Interviewer: The target is Bacterial toxin 44 domain-containing protein, from Solidesulfovibrio: MPRDNYVSTEDTETQEMDSLSESLLEISTFYAIQNKIMKIRYGTIGNKDERDGFIDPNLPPLKIPAHPADANIDENITKARESFNPFWFIDMVKPKGAWDYKRRSREYEDFGNFNFGATAKAFGFQEKWALQAAGIVQIFQHKASADFYDEKYLQALIDFKKAFNGPPYGDEKRDQEMIKLGFRYYDDIYLNKYGWKLTTKEDVLIAAQQAREAAFPLSSYIADQLQKLLN

The starting design is an 80-residue minibinder: MEALKFLIKLLDKLQKEEDKYDGAFKKVQKLIEEEEEDDDDDDDDDEEEELEEAIEELADVKSKIGFLIFVLLVFLEFFS

Here is the predicted structure of the unmutated complex.
């Protein structure tokens, strides 16, 4: 990235963004860090019975929400877990994407949010960021599904900016519950079925390099698109 | 346009975070190399803790980058 437009670091604005961001590129590194930590704890605990103390036994059993017969949450999680491509993830979860289960039937709305939480965790998003991203996708869904070129479109964009400041979105309470349930499913059920990836120090560097190679071209693409909008 | 000004501000933040990422990456790389050169088993917990902290710092910077990229990509879909 060229330094021509870059001024020396300013600490205040950077600190404000700390509360808002989870990186797609951090997804790989954060995931690798989680797996390393879990590997260490798993190894020092020893056997499966001692590992059960690692998982809170008082949590209620997880139930997968009603879903289409051809939808498989474990397959979706595996695809997301193995991906470093944010365009692919956006394409899957956006309106009319393969994982837009509400579009098939309103009865699948809970599963759509559950799936988003589980796959977002598998892709590497922290829960707080996934809850904010759900609001963003919902706003995008409304605009893509209707010919809205009026004040509702502008108001949704303003509300989207305010999502960085916290979550007083009453319509999102059930959505948030389903996203959190998806996070629990990934952590408590999927990982126990299919195991954690083993992570070495070299794997951290490989993941960080792959993340850099994915992110920096996206930054250039975004800059070019914004420049076109300015012209 | 208020939306476009907001996007430009986010892009500026993204570029700053990318510069921090390169520094954070080099720190993790250096700590991994130092651990391989030091075969002493003494105080492995201290070296591992410093590496874990450096990896967490790298993760924090990358979390900001990915979030900024995601937000910017979603907004660009609105304008396309």
């Amino acid at each position: 990235m060229p330094r021509d437009n870059y001024v020396s670091t300013e600490d205040t604005e950077t600190q404000e963004m700390d509360s808002l961001s989870e990186s797609l590129l951090e997804i790989s590194t954060f995931y690798a860090i989680q797996n390393k930590i879990m590997k260490i704890r798993y190894g020092t605990i020893g056997n499966k019975d001692e590992r059960d103390g690692f998982i809170d036994p008082n949590l209620p059993p997880l139930k997968i929400p009603a879903h289409p017969a051809d939808a498989n949450i474990d397959e979706n999680i595996t695809k997301a877990r193995e991906s470093f491509n944010p365009f692919w993830f956006i394409d899957m979860v956006k309106p009319k994407g393969a994982w837009d289960y509400k579009r098939r039937s309103r009865e699948y709305e809970d599963f759509g949010n559950f799936n988003f939480g589980a796959t977002a965790k598998a892709f590497g998003f922290q829960e707080k960021w996934a809850l904010q991203a759900a609001g963003i996708v919902q706003i995008f869904q409304h605009k893509a599904s209707a010919d809205f070129y009026d004040e509702k479109y502008l108001q949704a964009l303003i509300d989207f900016k305010k999502a960085f400041n916290g979550p007083p979105y009453g319509d999102e309470k059930r959505d948030q519950e389903m996203i959190k349930l998806g996070f629990r499913y990934y952590d408590d059920i999927y990982l126990n079925k299919y195991g954690w990836k083993l992570t070495t120090k070299e794997d951290v560097l490989i993941a960080a390099q792959q993340a850099r190679e994915a992110a920096f071209p996206l930054s250039s693409y975004i800059a070019d698109q914004l420049q076109k909008l300015l012209n | 346009m208020e939306a476009l000004k907001f996007l430009i501000k986010l892009l500026d933040k993204l570029q700053k975070e990318e510069d921090k990422y390169d520094g954070a990456f080099k720190k993790v790389q250096k700590l991994i190399e130092e651990e391989e050169e030091d075969d002493d088993d003494d105080d492995d917990d201290d070296e591992e803790e410093e590496l874990e902290e450096a990896i967490e710092e790298l993760a924090d910077v990358k979390s900001k980058i990915g979030f900024l990229i995601f937000v910017l990509l979603v907004f660009l879909e609105f304008f396309s």

Where do they meet?

Designer: Two binder helices cover a largely hydrophobic site. The first follows the target from Lys201 to Leu230, forming salt bridges with its Lys201 and Arg212. The second shares that stretch and also reaches target Ile90, Trp129 and Phe140. All structures and outcomes here are predictions, and real binding may differ.

Interviewer: What does p.Glu18Gln do to the binder?

Designer: It is predicted to be tolerated, without gain, so the starting design remains the current lead. Glu18, in the first helix, touches target Phe216 and hydrogen-bonds to Ser219. The neutral glutamine instead meets target Phe30 in a shifted pose. The helix gains contacts with target Ile27 and Gln34 but loses others at Ala223, Leu229 and Leu230, perhaps an even trade.

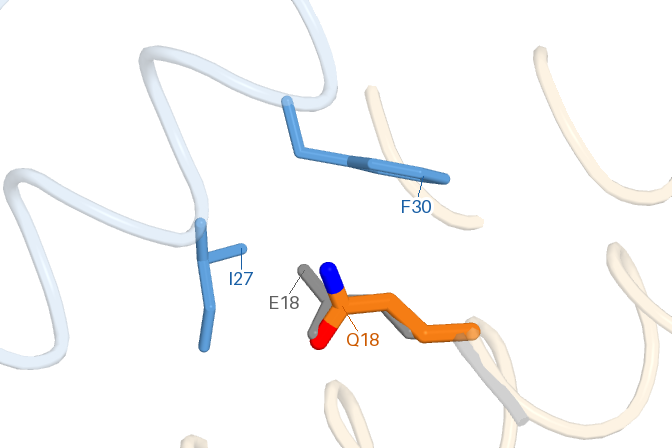
The p.Glu18Gln edit, with the old side chain gray, the new one orange, and target Ile27 and Phe30 blue. The close-ups each come from a single predicted structure, whose polar contacts are dashed; the text counts only contacts that most of the models share.

Interviewer: And p.Leu58Phe, in the second helix?

Designer: This mutant is far less likely to bind, by the model, and is dropped. Leu58 only grazes target Ala208, and with phenylalanine the binder has no reliable placement. The larger ring may not fit.

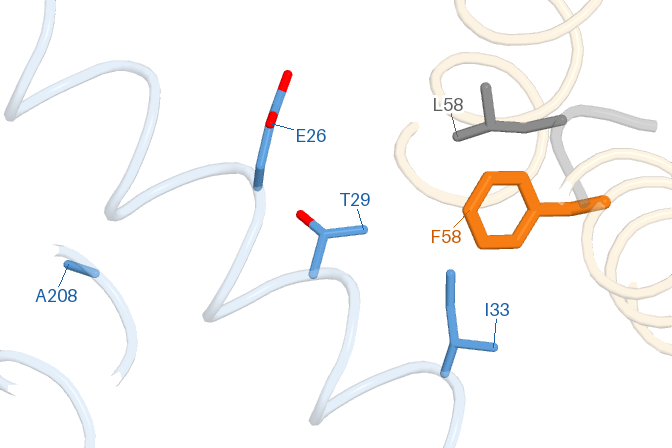
The p.Leu58Phe edit with target Glu26, Thr29, Ile33 and Ala208.

Interviewer: What about p.Gln29Lys with p.Phe70Met?

Designer: The pair is predicted to be tolerated, leaving the current lead unchanged. Either residue at binder position 29 rests against target Leu205. Phe70 lies against target Ile90 and Ala133, whereas the flexible methionine finds no lasting partner as the pose shifts. That ring appears dispensable here.

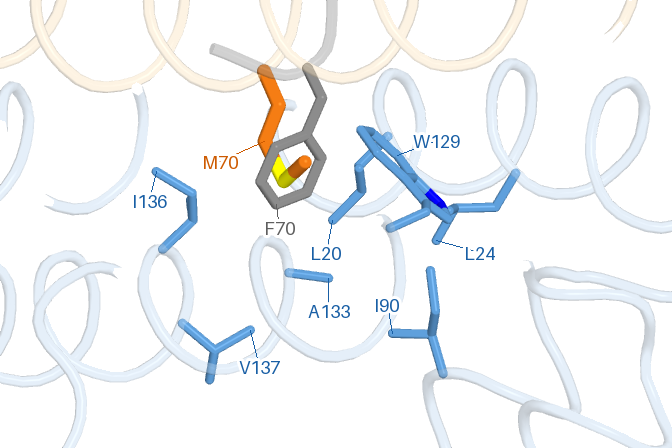
The p.Phe70Met edit with target Ile90, Trp129, Ala133 and Val137.

Interviewer: How does p.Leu73Trp fare?

Designer: It is predicted to be severely damaging, so Leu73 stays. Leucine nestles against target Tyr221 and Ile222, while tryptophan leaves the complex uncertain. Both are hydrophobic, so bulk is the likely problem.

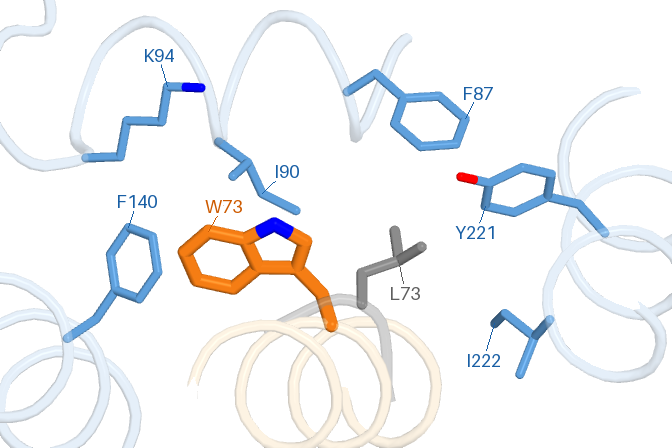
The p.Leu73Trp edit with target Phe87, Ile90, Tyr221 and Ile222.

Interviewer: And p.Glu35Ile with p.Phe78Tyr?

Designer: Binding is about as likely as before, by the model, and neither is kept. Isoleucine gives up Glu35's salt bridge to target Lys201. In a shifted pose, the ring at binder position 78 keeps target Phe140 and exchanges Lys143 for Phe148. The edits could be individually neutral or offset each other.

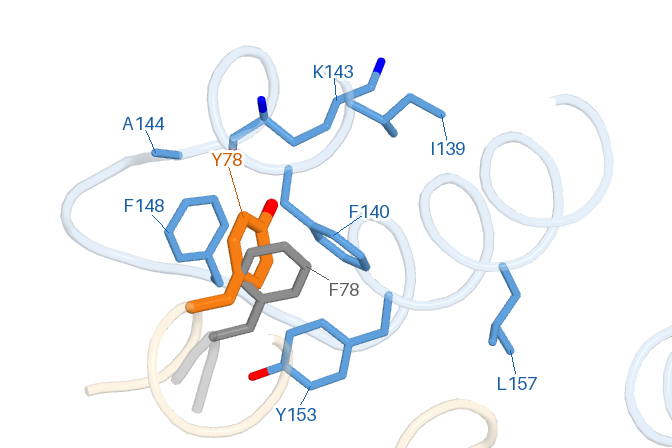
The p.Phe78Tyr edit with target Phe140, Lys143 and Phe148.

Interviewer: What about p.Ala3Leu with p.Glu18Gln?

Designer: This combination is predicted to be advantageous and becomes the current lead. Ala3 hardly reaches target Leu157, while the longer leucine settles against Tyr153. Gln18 preserves glutamate's contacts with target Phe216 and Ser219. Binder Val28 also gains target Leu205, and binder Glu77 forms a salt bridge with target Lys94. Since p.Glu18Gln alone changes little, Leu3 probably contributes, alone or in partnership with it.

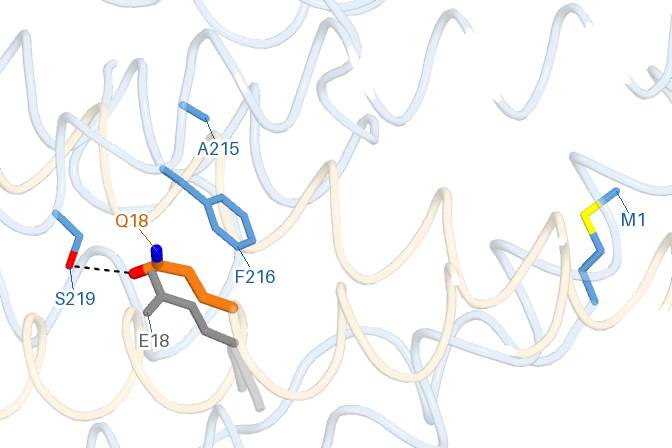
The p.Glu18Gln edit with target Ala215, Phe216 and Ser219.

Interviewer: How about p.Leu3Phe with p.Leu10Phe?

Designer: The model makes this mutant much less likely to bind, and both leucines stay. Leu3 touches target Tyr153, while Leu10 has no persistent partner in the current lead. With both rings, no dependable complex emerges. Either could crowd the interface.

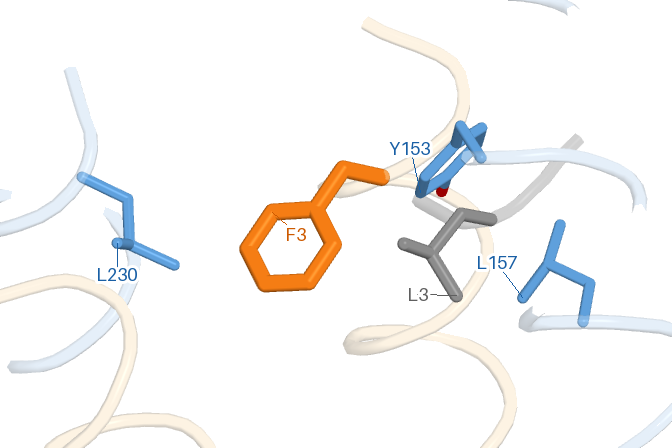
The p.Leu3Phe edit with target Tyr153, Leu157 and Leu230.

Interviewer: What does p.Leu11Ala do?

Designer: It is predicted to be highly damaging and is discarded. Leu11 sits against target Ile222, Ala223 and Leu226. Alanine's methyl group probably leaves that hydrophobic patch underfilled, and the binder's position becomes uncertain.

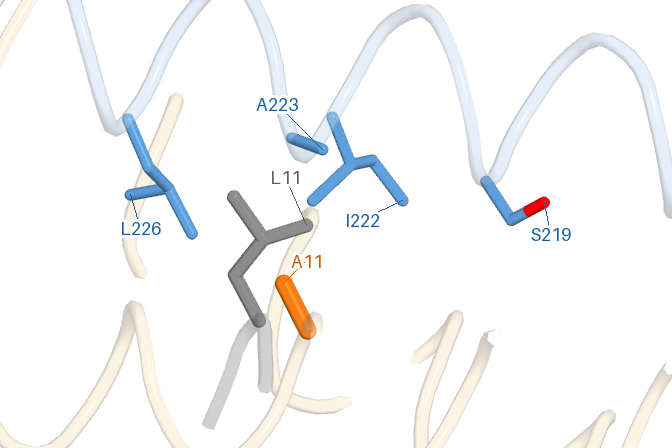
The p.Leu11Ala edit with target Ile222, Ala223 and Leu226.

Interviewer: And p.Leu4Met with p.Leu58Glu?

Designer: Binding becomes far less likely, by the model, so neither carries forward. Met4 keeps target Leu230 but loses Leu229, and Glu58 loses leucine's faint touch on target Ala208. The binder shifts, gaining contacts with target Trp129 while its first helix loses others at Ser219, Ala223 and Leu230. That loosening may explain the decline, though the edits' roles cannot be separated.

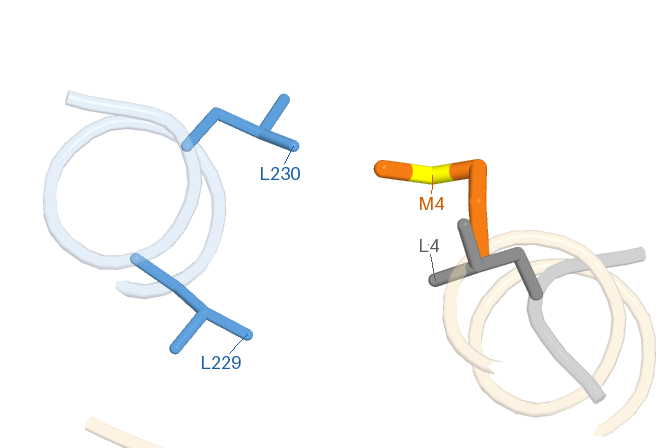
The p.Leu4Met edit with target Leu229 and Leu230.

Interviewer: What happens with p.Ile32Met and p.Glu36Pro?

Designer: Together they are predicted to be very damaging, and the current lead stands. Met32 retains target Lys201 and Leu205 and adds Val204, while Pro36 removes a negative charge near target Glu202. Yet the pose moves, separating binder Tyr21 from target Phe216 and binder Gln29 from target Leu205. Proline lacks a backbone amide hydrogen and may disrupt the helix, although its effect is not isolated.

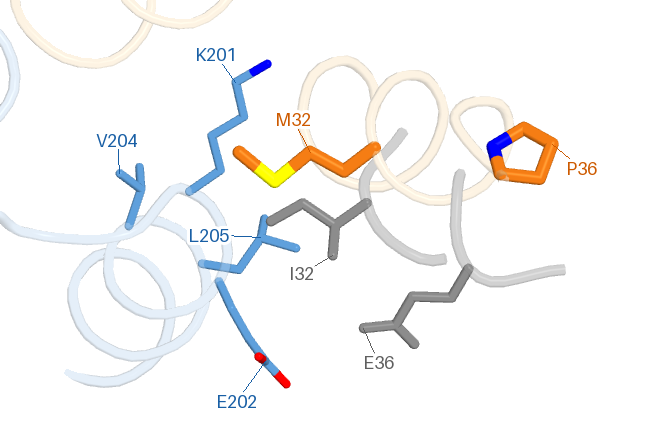
The p.Ile32Met and p.Glu36Pro edits with target Lys201, Glu202, Val204 and Leu205.

Interviewer: And p.Lys9Leu?

Designer: By the model, this mutant is much less likely to bind, so lysine stays. Lys9, in the first helix, has no stable contact with the target, yet leucine leaves the binder without a convincing placement. The contacts do not explain this.

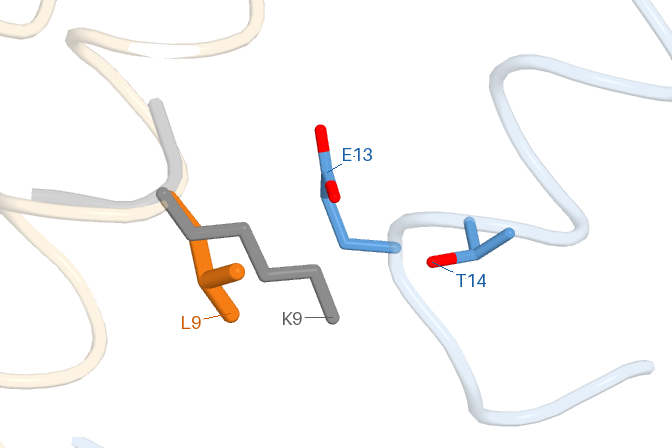
The p.Lys9Leu edit with target Glu13 and Thr14.

Interviewer: What about p.Ile8Val with p.Phe70His?

Designer: The predicted effect is severely damaging, and both are dropped. Ile8 touches target Leu230, and Phe70 now lies among target Phe89, Ile90, Phe125 and Ala133. The mutant gives no trustworthy pose. Polar histidine may suit that pocket less than phenylalanine or methionine does, but the shorter valine could also matter.

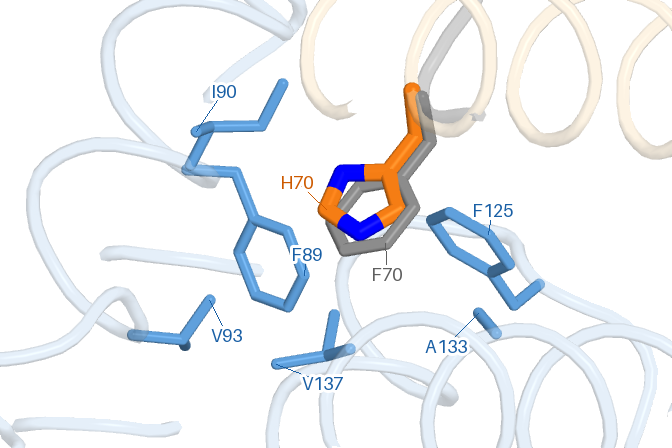
The p.Phe70His edit with target Phe89, Ile90, Phe125 and Ala133.

Interviewer: How do p.Lys13Leu and p.Ile65Met fare?

Designer: They make binding far less likely in the model and are set aside. Lys13 has no regular target partner, and Ile65 only brushes target Ala215 and Phe216. Such sparse contacts cannot explain why the mutant's pose is unresolved.

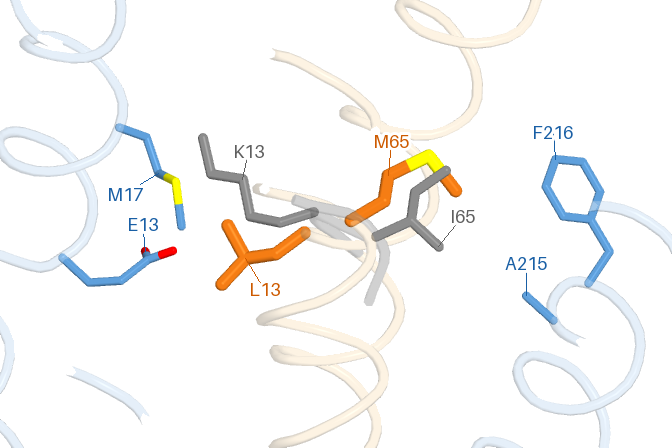
The p.Ile65Met and p.Lys13Leu edits with target Glu13, Met17, Ala215 and Phe216.

Interviewer: And p.Ser63Ile?

Designer: That edit is predicted to be strongly damaging, so serine remains. Ser63, in the second helix, touches target Gln126 and hydrogen-bonds to its backbone. Isoleucine removes the hydroxyl and adds branched bulk, either of which might explain why no reliable complex forms.

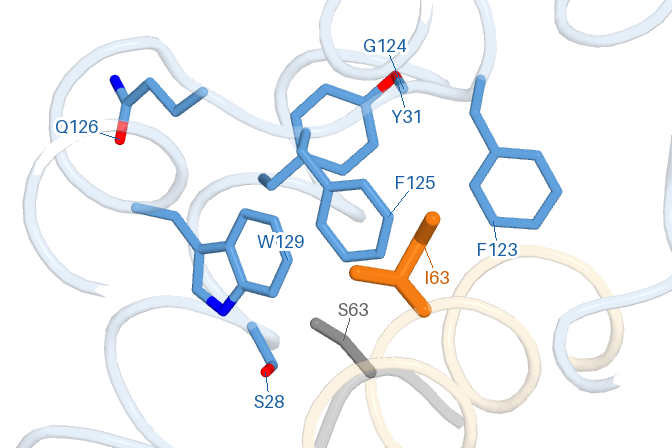
The p.Ser63Ile edit with target Phe125, Gln126 and Trp129.

Interviewer: What about p.Gly66Leu?

Designer: It is predicted to be strongly advantageous, and this mutant becomes the current lead. Gly66 scarcely meets target Phe125, whereas leucine lies against Phe123, Gly124 and Phe125. Binder Gln18 also gains a hydrogen bond to target Phe216's backbone. Leucine plausibly fills a hydrophobic gap, and may steady the second helix better than flexible glycine.

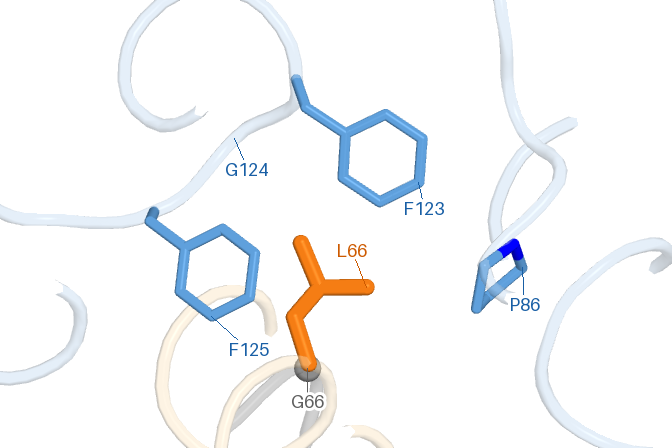
The p.Gly66Leu edit with target Pro86, Phe123, Gly124 and Phe125.

Interviewer: Which design is best overall?

Designer: The one carrying p.Ala3Leu, p.Glu18Gln and p.Gly66Leu. By the model, it is far more likely to bind than the start, and its interface is confidently predicted.

Its sequence is: MELLKFLIKLLDKLQKEQDKYDGAFKKVQKLIEEEEEDDDDDDDDDEEEELEEAIEELADVKSKILFLIFVLLVFLEFFS

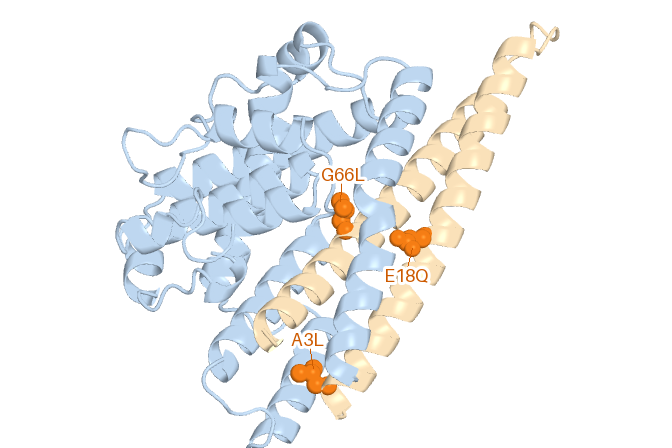
The final complex, with the target pale blue, the binder pale orange, and binder Leu3, Gln18 and Leu66 as orange spheres.

Interviewer: What does this target want from a binder?

Designer: The predictions favor hydrophobic side chains sized to their sites: Leu66 against target Phe123 to Phe125, Leu11 against target Ile222 and Leu226, and Leu73 against target Tyr221 and Ile222. Leu3, beside target Leu157 in the final complex, may help. Binder Phe67 and Phe70 cover the patch around target Ala133, though methionine seems acceptable at 70.

Among polar contacts, they favor a small hydrogen-bonding residue at binder position 63, facing target Gln126. Gln18 bonds to target Phe216 and Ser219, and Asp22 pairs with target Arg212, while Glu35's salt bridge appears optional.

They argue against shrinking binder Leu11, putting large rings at 58 or 73, or replacing Lys9 with leucine. On the less certain evidence of paired edits, they also discourage proline at 36 and histidine at 70. Sparse contact alone does not show that there is room: added bulk is favored at binder position 66 but not at 58.